A phenylalanine on a loop of the bacterial alkene monooxygenase system's oxygenase component subunit gamma marks the site addressed here by an antibody Fv. All structures and binding effects come from computer modelling rather than measurement.

Target: MSLFPIVGRFVGDFVPHLVAVDTSDTIDQIAEKVAVHTVGRRLPPDPTATGYEVLLDGETLDGGATLEAIMTKREMLPLQWFDVRFKK

Starting design: VH: QVQLVQSGAEVKKPGASVKVSCKGSGYTFTSSIMHWVRQAPGQRLEWIGEIEPEYDYTYYNQKFKGRVTLTVDISASTAYMELSSLRSEDTAVYYCARIPKTPESPYGLDVWGQGTLVTVSS VL: DVVMTQSPLSLPVTPGEPASISCRSSQSLDDDDVGILLNWYLQKPGQSPQLLIYGASNRFSGVPDRFSGSGSGTDFTLKISRVEAEDVGVYYCMQAYKLPFTFGQGTKVEIK

Folding the sequences together gives this model.
Amino acid sequence: MSLFPIVGRFVGDFVPHLVAVDTSDTIDQIAEKVAVHTVGRRLPPDPTATGYEVLLDGETLDGGATLEAIMTKREMLPLQWFDVRFKK
Amino acid sequence: QVQLVQSGAEVKKPGASVKVSCKGSGYTFTSSIMHWVRQAPGQRLEWIGEIEPEYDYTYYNQKFKGRVTLTVDISASTAYMELSSLRSEDTAVYYCARIPKTPESPYGLDVWGQGTLVTVSS
Amino acid sequence: DVVMTQSPLSLPVTPGEPASISCRSSQSLDDDDVGILLNWYLQKPGQSPQLLIYGASNRFSGVPDRFSGSGSGTDFTLKISRVEAEDVGVYYCMQAYKLPFTFGQGTKVEIK
């Protein structure tokens, strides 16, 4: 378990956020940590959404995977950019 | 040289539809969110909606009661606004304007199109 | 929707003199995460609006330093230290705090 800084941006929002996450966080937990900066603020909640999706370099990530599991499969530097959107 | 260039003026009858185009140049089209704003004669600016081209995400001002549709053609770097069931009160100048989604963003509409006059009359 | 209210609605000025425009919002525009989400725009005669001030107090690129913005919460001010002929037009505040974005009524600045 260790802190890892990311850049998170919610789709539809113009503000990218510096977000501290933990390498033991699941992708779904990271999505929540990004979403709190946008949902209920610039963007309203979406009542039709079933959760969030996280994209890295255009690829939708498995919500149940941990960040450290993703990091073992690919090169990742601090301040990696993650996009988050409402899951339909 | 960031520019947004809009299609020309339109005259429409009540009940018709109009589609206004907005072509971006001088920047990466998917690095910004496109917004649409209108200004009726003597009235304040009114926000219509937004579209994020990269993810085809839209959000609309509820005042338009589902009459507005925003779309993009990424390959043409062009955004479109279609307004249907036109009424005389829809007579206005329609603007596209962008907000960059980069870390350097001013969090504001930093580049505007020249405007498109839409006149709705019998 | 956040209601934006400007005063005055008309502001005749003598060239070289200062001008001050007030903008009030129906709720705070201070985001505890992002900062103050208040913009100022100028629409010169026959032109599109142009961004002047963002974040209540930051001048946009190319905006002369005679323009300054201040305020927080619900009360905001745009000041022009010495009005020039090219500054005529309608000034709008806009909140970017939440959708839909909303604008003030506008303040028409003109040379008397």
């Amino acid at each position: 378990m260790s802190l890892f800084p990311i850049v998170g941006r919610f789709v539809g929002d113009f503000v990218p956020h510096l977000v501290a996450v933990d390498t033991s966080d699941t992708i779904d937990q990271i999505a929540e940590k990004v979403a709190v900066h946008t949902v209920g603020r610039r963007l309203p909640p979406d009542p039709t959404a079933t959760g969030y999706e996280v994209l890295l370099d255009g690829e939708t990530l498995d919500g149940g995977a941990t960040l450290e599991a993703i990091m073992t499969k690919r090169e990742m530097l601090p301040l990696q950019w993650f996009d988050v959107r409402f899951k339909k | 040289q960031v520019q947004l260039v809009q299609s020309g003026a339109e005259v429409k009858k009540p009940g018709a539809s109009v589609k206004v185009s907005c072509k971006g140049s001088g920047y990466t089209f998917t690095s910004s969110i496109m917004h649409w704003v209108r200004q009726a004669p003597g009235q304040r600016l009114e926000w219509i909606g937004e579209i994020e081209p990269e993810y085809d995400y839209t959000y609309y001002n509820q005042k338009f009661k589902g009459r507005v549709t925003l779309t993009v053609d990424i390959s043409a770097s062009t955004a479109y606004m279609e307004l249907s069931s036109l009424r005389s009160e829809d007579t206005a100048v329609y603007y596209c304007a962008r907000i960059p989604k980069t870390p350097e963003s001013p969090y504001g509409l930093d580049v505007w199109g020249q405007g498109t006059l839409v006149t709705v009359s019998s | 929707d956040v209601v934006m209210t400007q005063s005055p609605l008309s502001l005749p000025v003598t060239p070289g003199e200062p001008a001050s425009i007030s903008c009030r919002s129906s709720q705070s525009l201070d985001d505890d995460d992002v900062g103050i989400l208040l913009n100022w725009y100028l629409q010169k005669p026959g032109q599109s609006p142009q961004l002047l001030i963002y974040g209540a107090s930051n001048r946009f690129s190319g905006v002369p330093d005679r323009f300054s913005g201040s305020g927080s919460g619900t009360d905001f001010t745009l000041k022009i230290s010495r009005v020039e002929a090219e500054d005529v037009g309608v000034y709008y505040c806009m909140q970017a705090y939440k959708l839909p974005f909303t604008f003030g009524q506008g303040t028409k600045v003109e040379i008397k």

Binder residues carry H: or L: for the heavy or light chain, and target residues have no prefix. Numbering is sequential along each chain. Initially, binder side chains surround Phe14, CDR-H2 covers Val11 and Gly12, and CDR-L1 aspartates pair with Arg41 and Arg42. Each round modifies the baseline, the best design so far.

## Round 1: CDR-H2 and L3

In predicted binding, H:Glu52Asp with H:Tyr57Trp and L:Tyr97Val is a large step backward. The shorter H:Asp52 loses Val11 packing and the hydrogen bond to the Gly12 backbone, which may outweigh H:Trp57 reaching Leu43. L:Val97 stays peripheral.

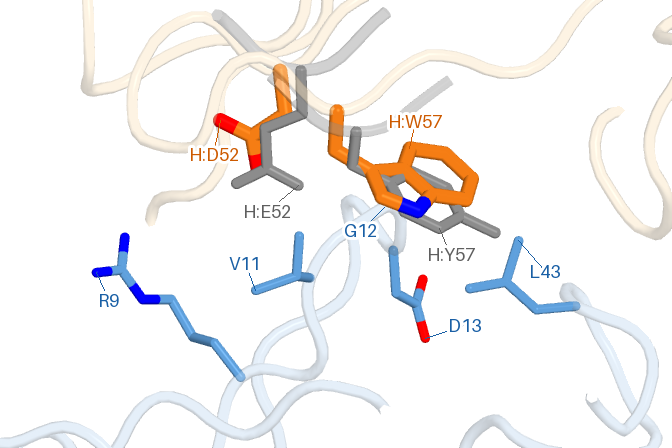
H:Tyr57Trp and H:Glu52Asp near Val11, Gly12 and Leu43, with old side chains gray, new ones orange and target residues blue. In every panel, a dashed line is a polar contact in that particular model; the text counts only contacts that most of the models share.

## Round 2: CDR-H3 and L1

Placed in the baseline, H:Pro100Tyr, H:Lys101Met and L:Leu37Trp shift modelled binding very unfavorably. H:Met101 adds Arg9 and Pro16 contacts. However, L:Trp37 takes over Phe14 and Val15 from H:Tyr107, suggesting crowding, and H:Glu52 loses its Gly12 bond.

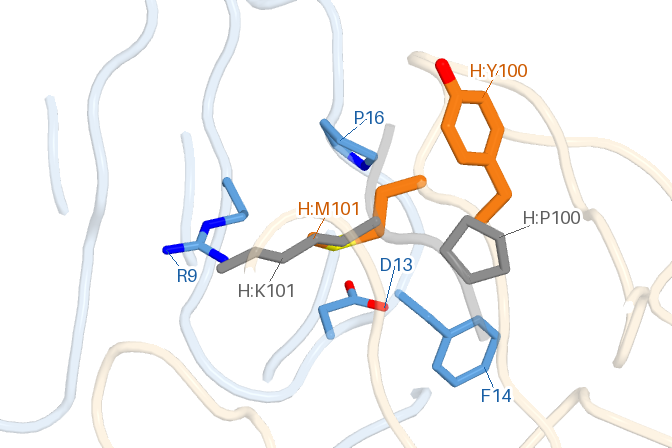
H:Lys101Met and H:Pro100Tyr beside Arg9, Phe14 and Pro16.

## Round 3: CDR-H2, H3, L1 and L3

Swap in H:Tyr55Asp, H:Lys101Met, L:Leu37Trp and L:Ala96Phe, and the binder is predicted to end up much weaker. H:Asp55 gives up the tyrosine's packing and its hydrogen bond to Asp83. Both new aromatics meet Phe14, but the pose shifts and H:Tyr107 again loses its packing.

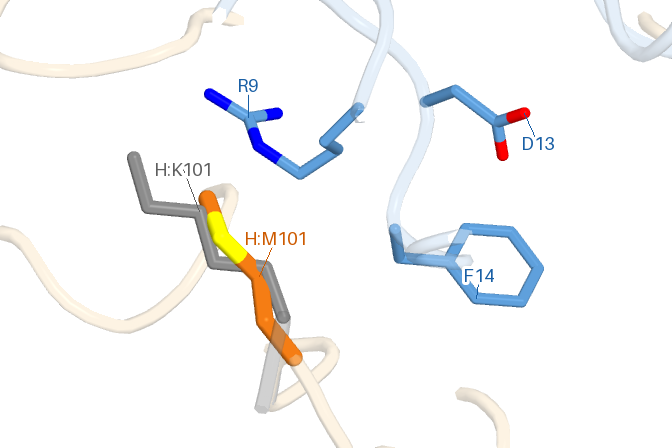
H:Lys101Met with Arg9, Asp13 and Phe14.

## Round 4: CDR-H2, H3 and L1

For the H:Tyr57Trp, H:Tyr107Phe and L:Asp33Arg variant, the computed verdict is impaired binding. H:Phe107 preserves packing and H:Trp57 extends it, but hydrogen bonds disappear between L:33 and His17 and His37, and between H:Glu52 and Gly12. Arginine may also be unwelcome near this basic patch.

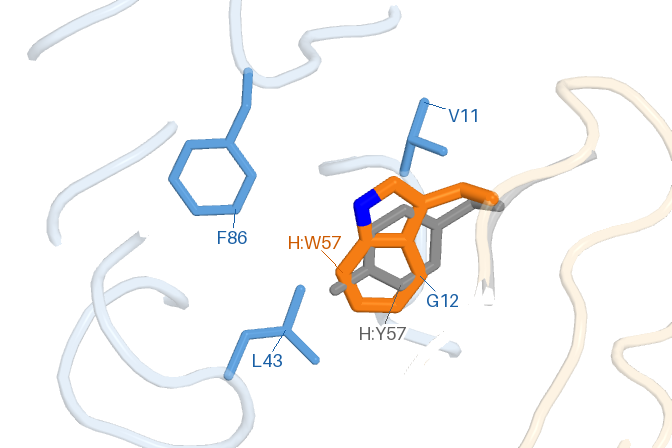
H:Tyr57Trp among Val11, Gly12, Leu43 and Phe86.

## Round 5: CDR-H3, L1 and L3

Modelling H:Tyr107Asp, L:Asp32Phe and L:Tyr97Arg suggests poorer binding. H:Asp107 loses Val15 and puts a charge against nonpolar Phe14, while L:Phe32 forfeits the Arg41 salt bridge. The Gly12 bond also goes. The starting design remains the baseline.

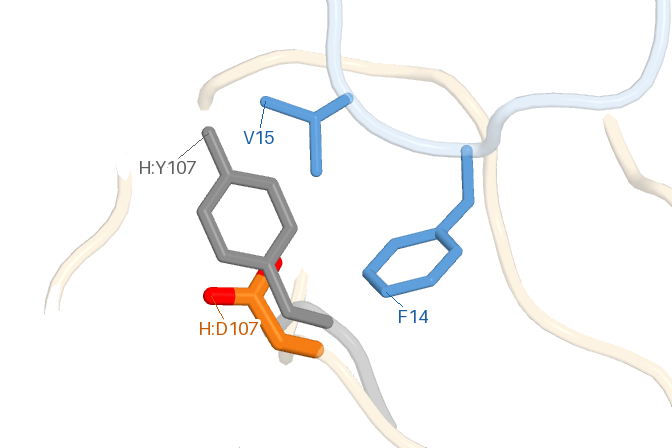
H:Tyr107Asp beside Phe14 and Val15.

## Round 6: CDR-H3

In predicted binding, H:Lys101Ile with H:Pro103Leu and H:Pro106Glu is an improvement. Where lysine met only Phe14, H:Ile101 also lies against Arg9, Pro16 and Trp81. H:Leu103 settles onto Pro16, and H:Thr102 gains a backbone hydrogen bond with Phe14. Since H:Glu106 makes no lasting contact, better nonpolar fit is the likelier cause. All three mutations carry forward.

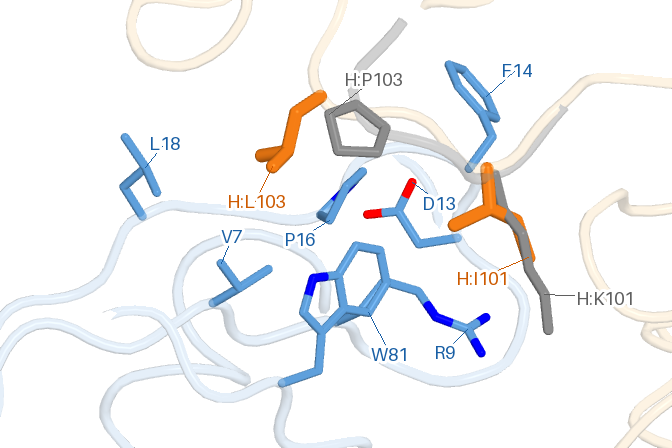
H:Lys101Ile and H:Pro103Leu with Arg9, Phe14, Pro16 and Trp81.

## Round 7: CDR-H1, H2 and H3

Placed in the new baseline, H:Ile33Leu, H:Tyr57Gln and H:Ile101Phe leave modelled binding about where it was. Each position loses some packing, and hydrogen bonds to Gly12 and Phe14 vanish. A new salt bridge from H:Glu54 to Arg9 may compensate. The baseline is unchanged.

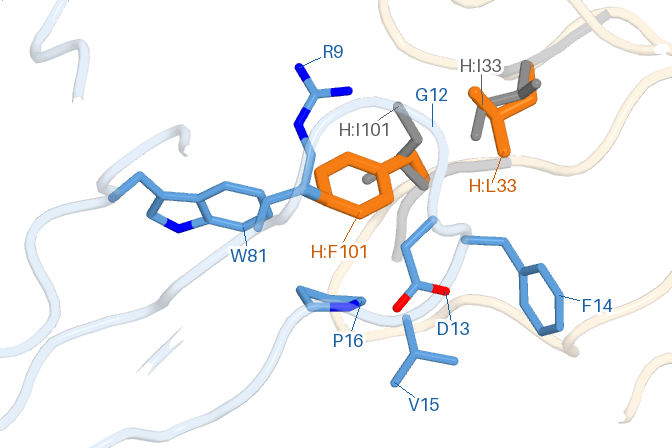
H:Ile101Phe and H:Ile33Leu near Arg9, Gly12, Phe14 and Trp81.

## Round 8: CDR-H3, L1 and L3

Swap in H:Ile99Leu, L:Asp31Asn and L:Ala96Gly, and a weaker binder is expected. Contacts at H:99 and L:96 change little. Neutral L:Asn31 cannot keep the salt bridges to Arg41 and Arg42, which is the most plausible cost.

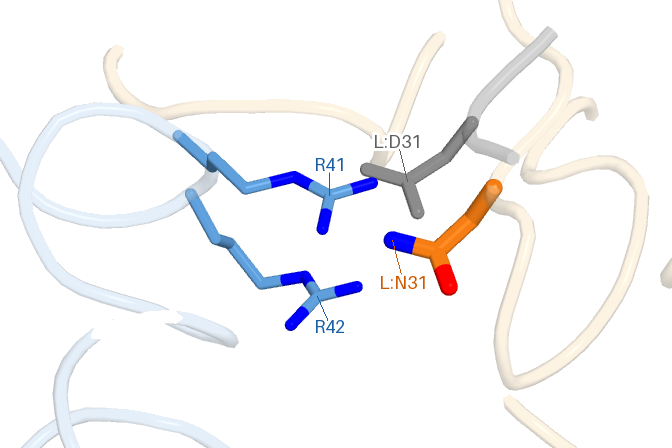
L:Asp31Asn beside Arg41 and Arg42.

## Round 9: CDR-L3

For the L:Ala96Ile variant, the computed verdict is improved binding. Alanine only grazes Phe14, whereas isoleucine rests against it, probably filling spare space. H:Tyr55 loses its Leu55 contact, but the net gain belongs to this single mutation, which joins the baseline.

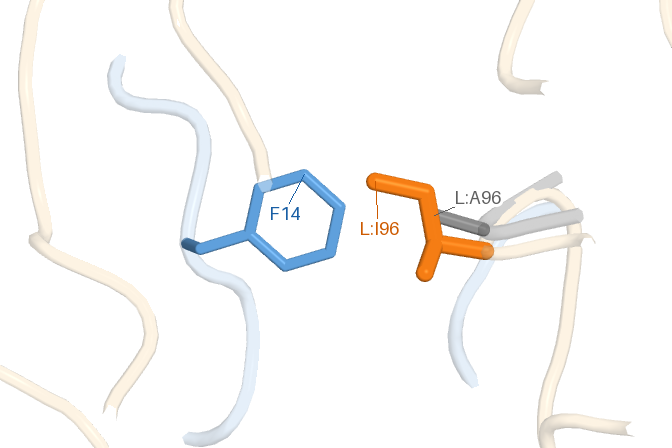
L:Ala96Ile next to Phe14.

## Round 10: CDR-H2, L1 and L3

Modelling H:Tyr57Met, L:Asp32Lys and L:Leu99Tyr suggests far poorer binding. L:Lys32 replaces a salt bridge with a positive charge beside Arg41, and H:Met57 retains only Val11. Repulsion and lost packing apparently outweigh a new hydrogen bond from L:Tyr99 to Gly12.

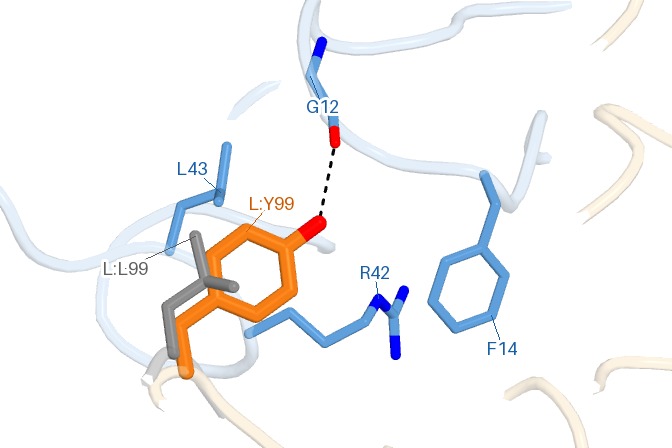
L:Leu99Tyr with Gly12, Phe14, Arg42 and Leu43.

## Round 11: CDR-H3 and L3

In predicted binding, the reversions H:Ile101Lys, H:Leu103Pro and L:Ile96Ala are a large step backward. Phe14 loses packing from H:101 and L:96 along with its bond to H:Thr102, and lysine sits near positive Arg9. H:Glu106 remains, so it evidently cannot sustain the earlier gains alone.

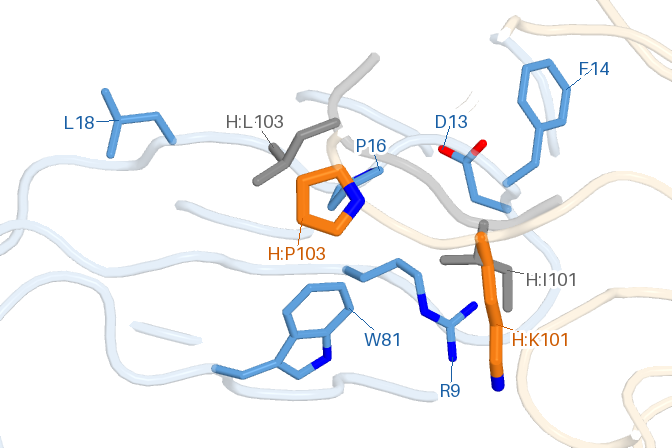
H:Ile101Lys and H:Leu103Pro near Arg9, Phe14, Pro16 and Trp81.

## Round 12: CDR-H1 and L3

Placed in the baseline, H:Ile33Leu, L:Tyr97Val and L:Lys98Arg leave modelled binding essentially unchanged. H:Leu33 covers Gly12 through Phe14 as isoleucine does, L:Val97 stays marginal, and L:Arg98 loosens the contact with Arg42. The set is not adopted.

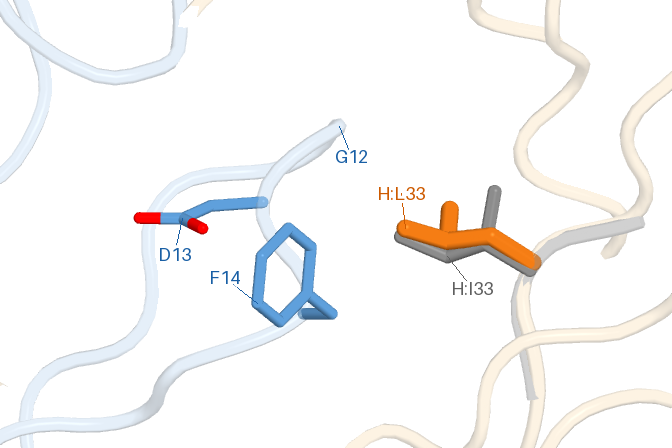
H:Ile33Leu alongside Gly12, Asp13 and Phe14.

## Round 13: CDR-H1, H2 and L3

Swap in H:Ile33Leu, H:Glu52Asp, H:Tyr57Val and L:Lys98Arg, and the binder is predicted to end up stronger. H:Asp52 keeps the baseline's Arg9 salt bridge and Gly12 hydrogen bond while adding Gly12 packing. H:Val57 touches only Val11, and H:Tyr59 picks up Leu43. Contacts at H:33 and L:98 persist.

The contrast with round 1 suggests that aspartate at H:52 depends on its surroundings, perhaps a small neighbor at H:57, although no mutation is isolated. All four enter the baseline.

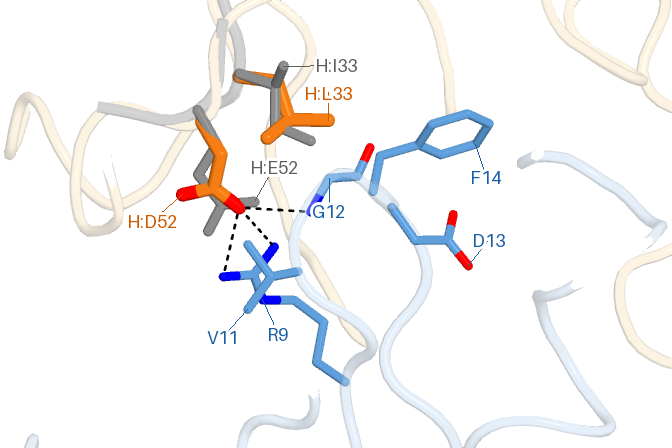
H:Glu52Asp and H:Ile33Leu with Arg9, Val11, Gly12 and Phe14.

## Round 14: CDR-H2, H3 and L3

For the H:Tyr55Glu, H:Leu103Gln, L:Ile96Leu and L:Tyr97Trp variant, the computed verdict is severely impaired binding. H:Glu55 gains an Arg85 salt bridge but trades the Asp83 hydrogen bond for probable repulsion. Polar H:Gln103 loses Val7 and Leu18. L:Leu96 still meets Phe14, although H:Tyr107 no longer does.

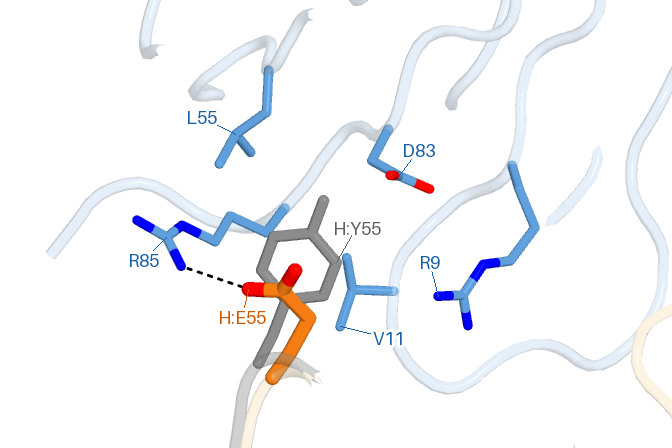
H:Tyr55Glu among Val11, Leu55, Asp83 and Arg85.

## Round 15: CDR-H2, H3 and L1

Modelling H:Asp52Leu, H:Thr102Ser and L:Asp33Thr suggests much poorer binding. Removing the carboxylates eliminates their salt bridges to Arg9 and Arg41 and their hydrogen bonds to Gly12 and His37. H:Ser102 also loses the backbone bond with Phe14. Any of these losses could contribute.

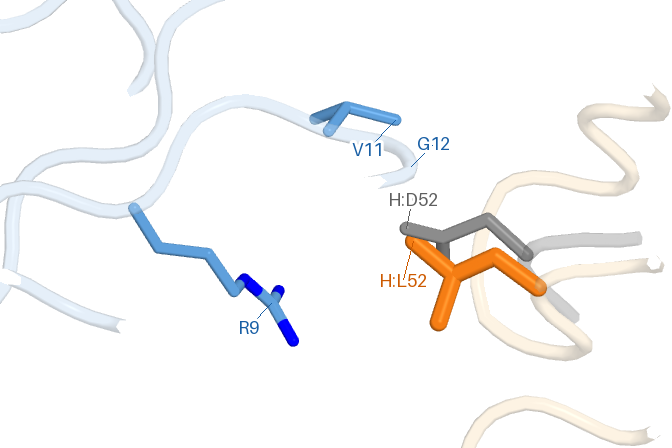
H:Asp52Leu beside Arg9, Val11 and Gly12.

## Round 16: CDR-H3, L1 and L3

In predicted binding, H:Ile101Pro with L:Asp30Val, L:Asp33Glu and L:Tyr97Ile is a step backward. L:Glu33 still engages His37 and Arg41, but H:Pro101 loses Pro16 and Trp81. Backbone bonds from H:Thr102 to Phe14 and from L:Leu99 to Arg42 disappear, possibly through altered loop shapes.

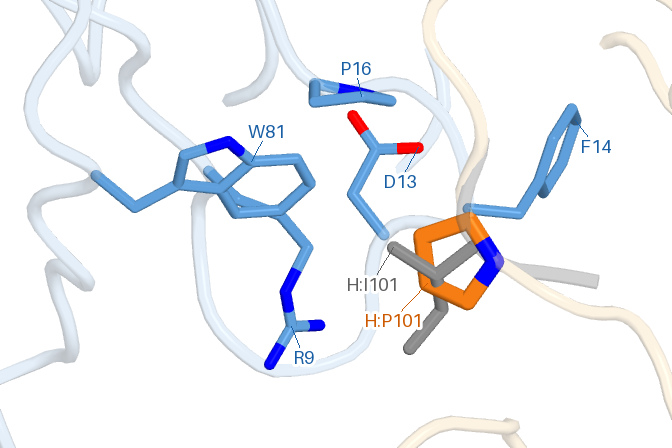
H:Ile101Pro with Arg9, Phe14, Pro16 and Trp81.

## Final design and target preferences

The round 13 design is the overall best and is predicted to bind far better than the start, with a confidently modelled interface. It carries H:Ile33Leu, H:Glu52Asp, H:Tyr57Val, H:Lys101Ile, H:Pro103Leu, H:Pro106Glu, L:Ala96Ile and L:Lys98Arg.

Final design: VH: QVQLVQSGAEVKKPGASVKVSCKGSGYTFTSSLMHWVRQAPGQRLEWIGEIDPEYDVTYYNQKFKGRVTLTVDISASTAYMELSSLRSEDTAVYYCARIPITLESEYGLDVWGQGTLVTVSS VL: DVVMTQSPLSLPVTPGEPASISCRSSQSLDDDDVGILLNWYLQKPGQSPQLLIYGASNRFSGVPDRFSGSGSGTDFTLKISRVEAEDVGVYYCMQIYRLPFTFGQGTKVEIK

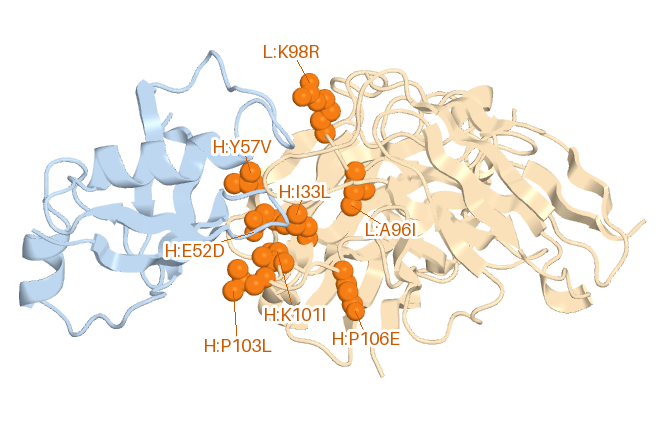
The final complex, with the target pale blue, the binder pale orange and side chains that differ from the start as orange spheres.

The predictions favor a close nonpolar enclosure for Phe14, built from isoleucines at H:99, H:101 and L:96 together with H:Leu33, H:Tyr107 and L:Phe101. H:Leu103 extends this surface over Val7, Pro16 and Leu18. Only the L:96 gain is isolated, so the other preferences are inferred from combined mutations and contacts.

Around that core, the models favor acids at L:31 through L:33 facing Arg41, Arg42 and His37, an acid at H:52 for Arg9 and the Gly12 backbone, and tyrosine at H:55 for Asp83. The best design also keeps backbone bonds from H:Thr102 to Phe14 and from L:Leu99 to Arg42. The predictions disfavor designs that neutralize or reverse the CDR-L1 charges, put an acid at H:55 or lysine at H:101, or crowd Phe14 with tryptophan at L:37.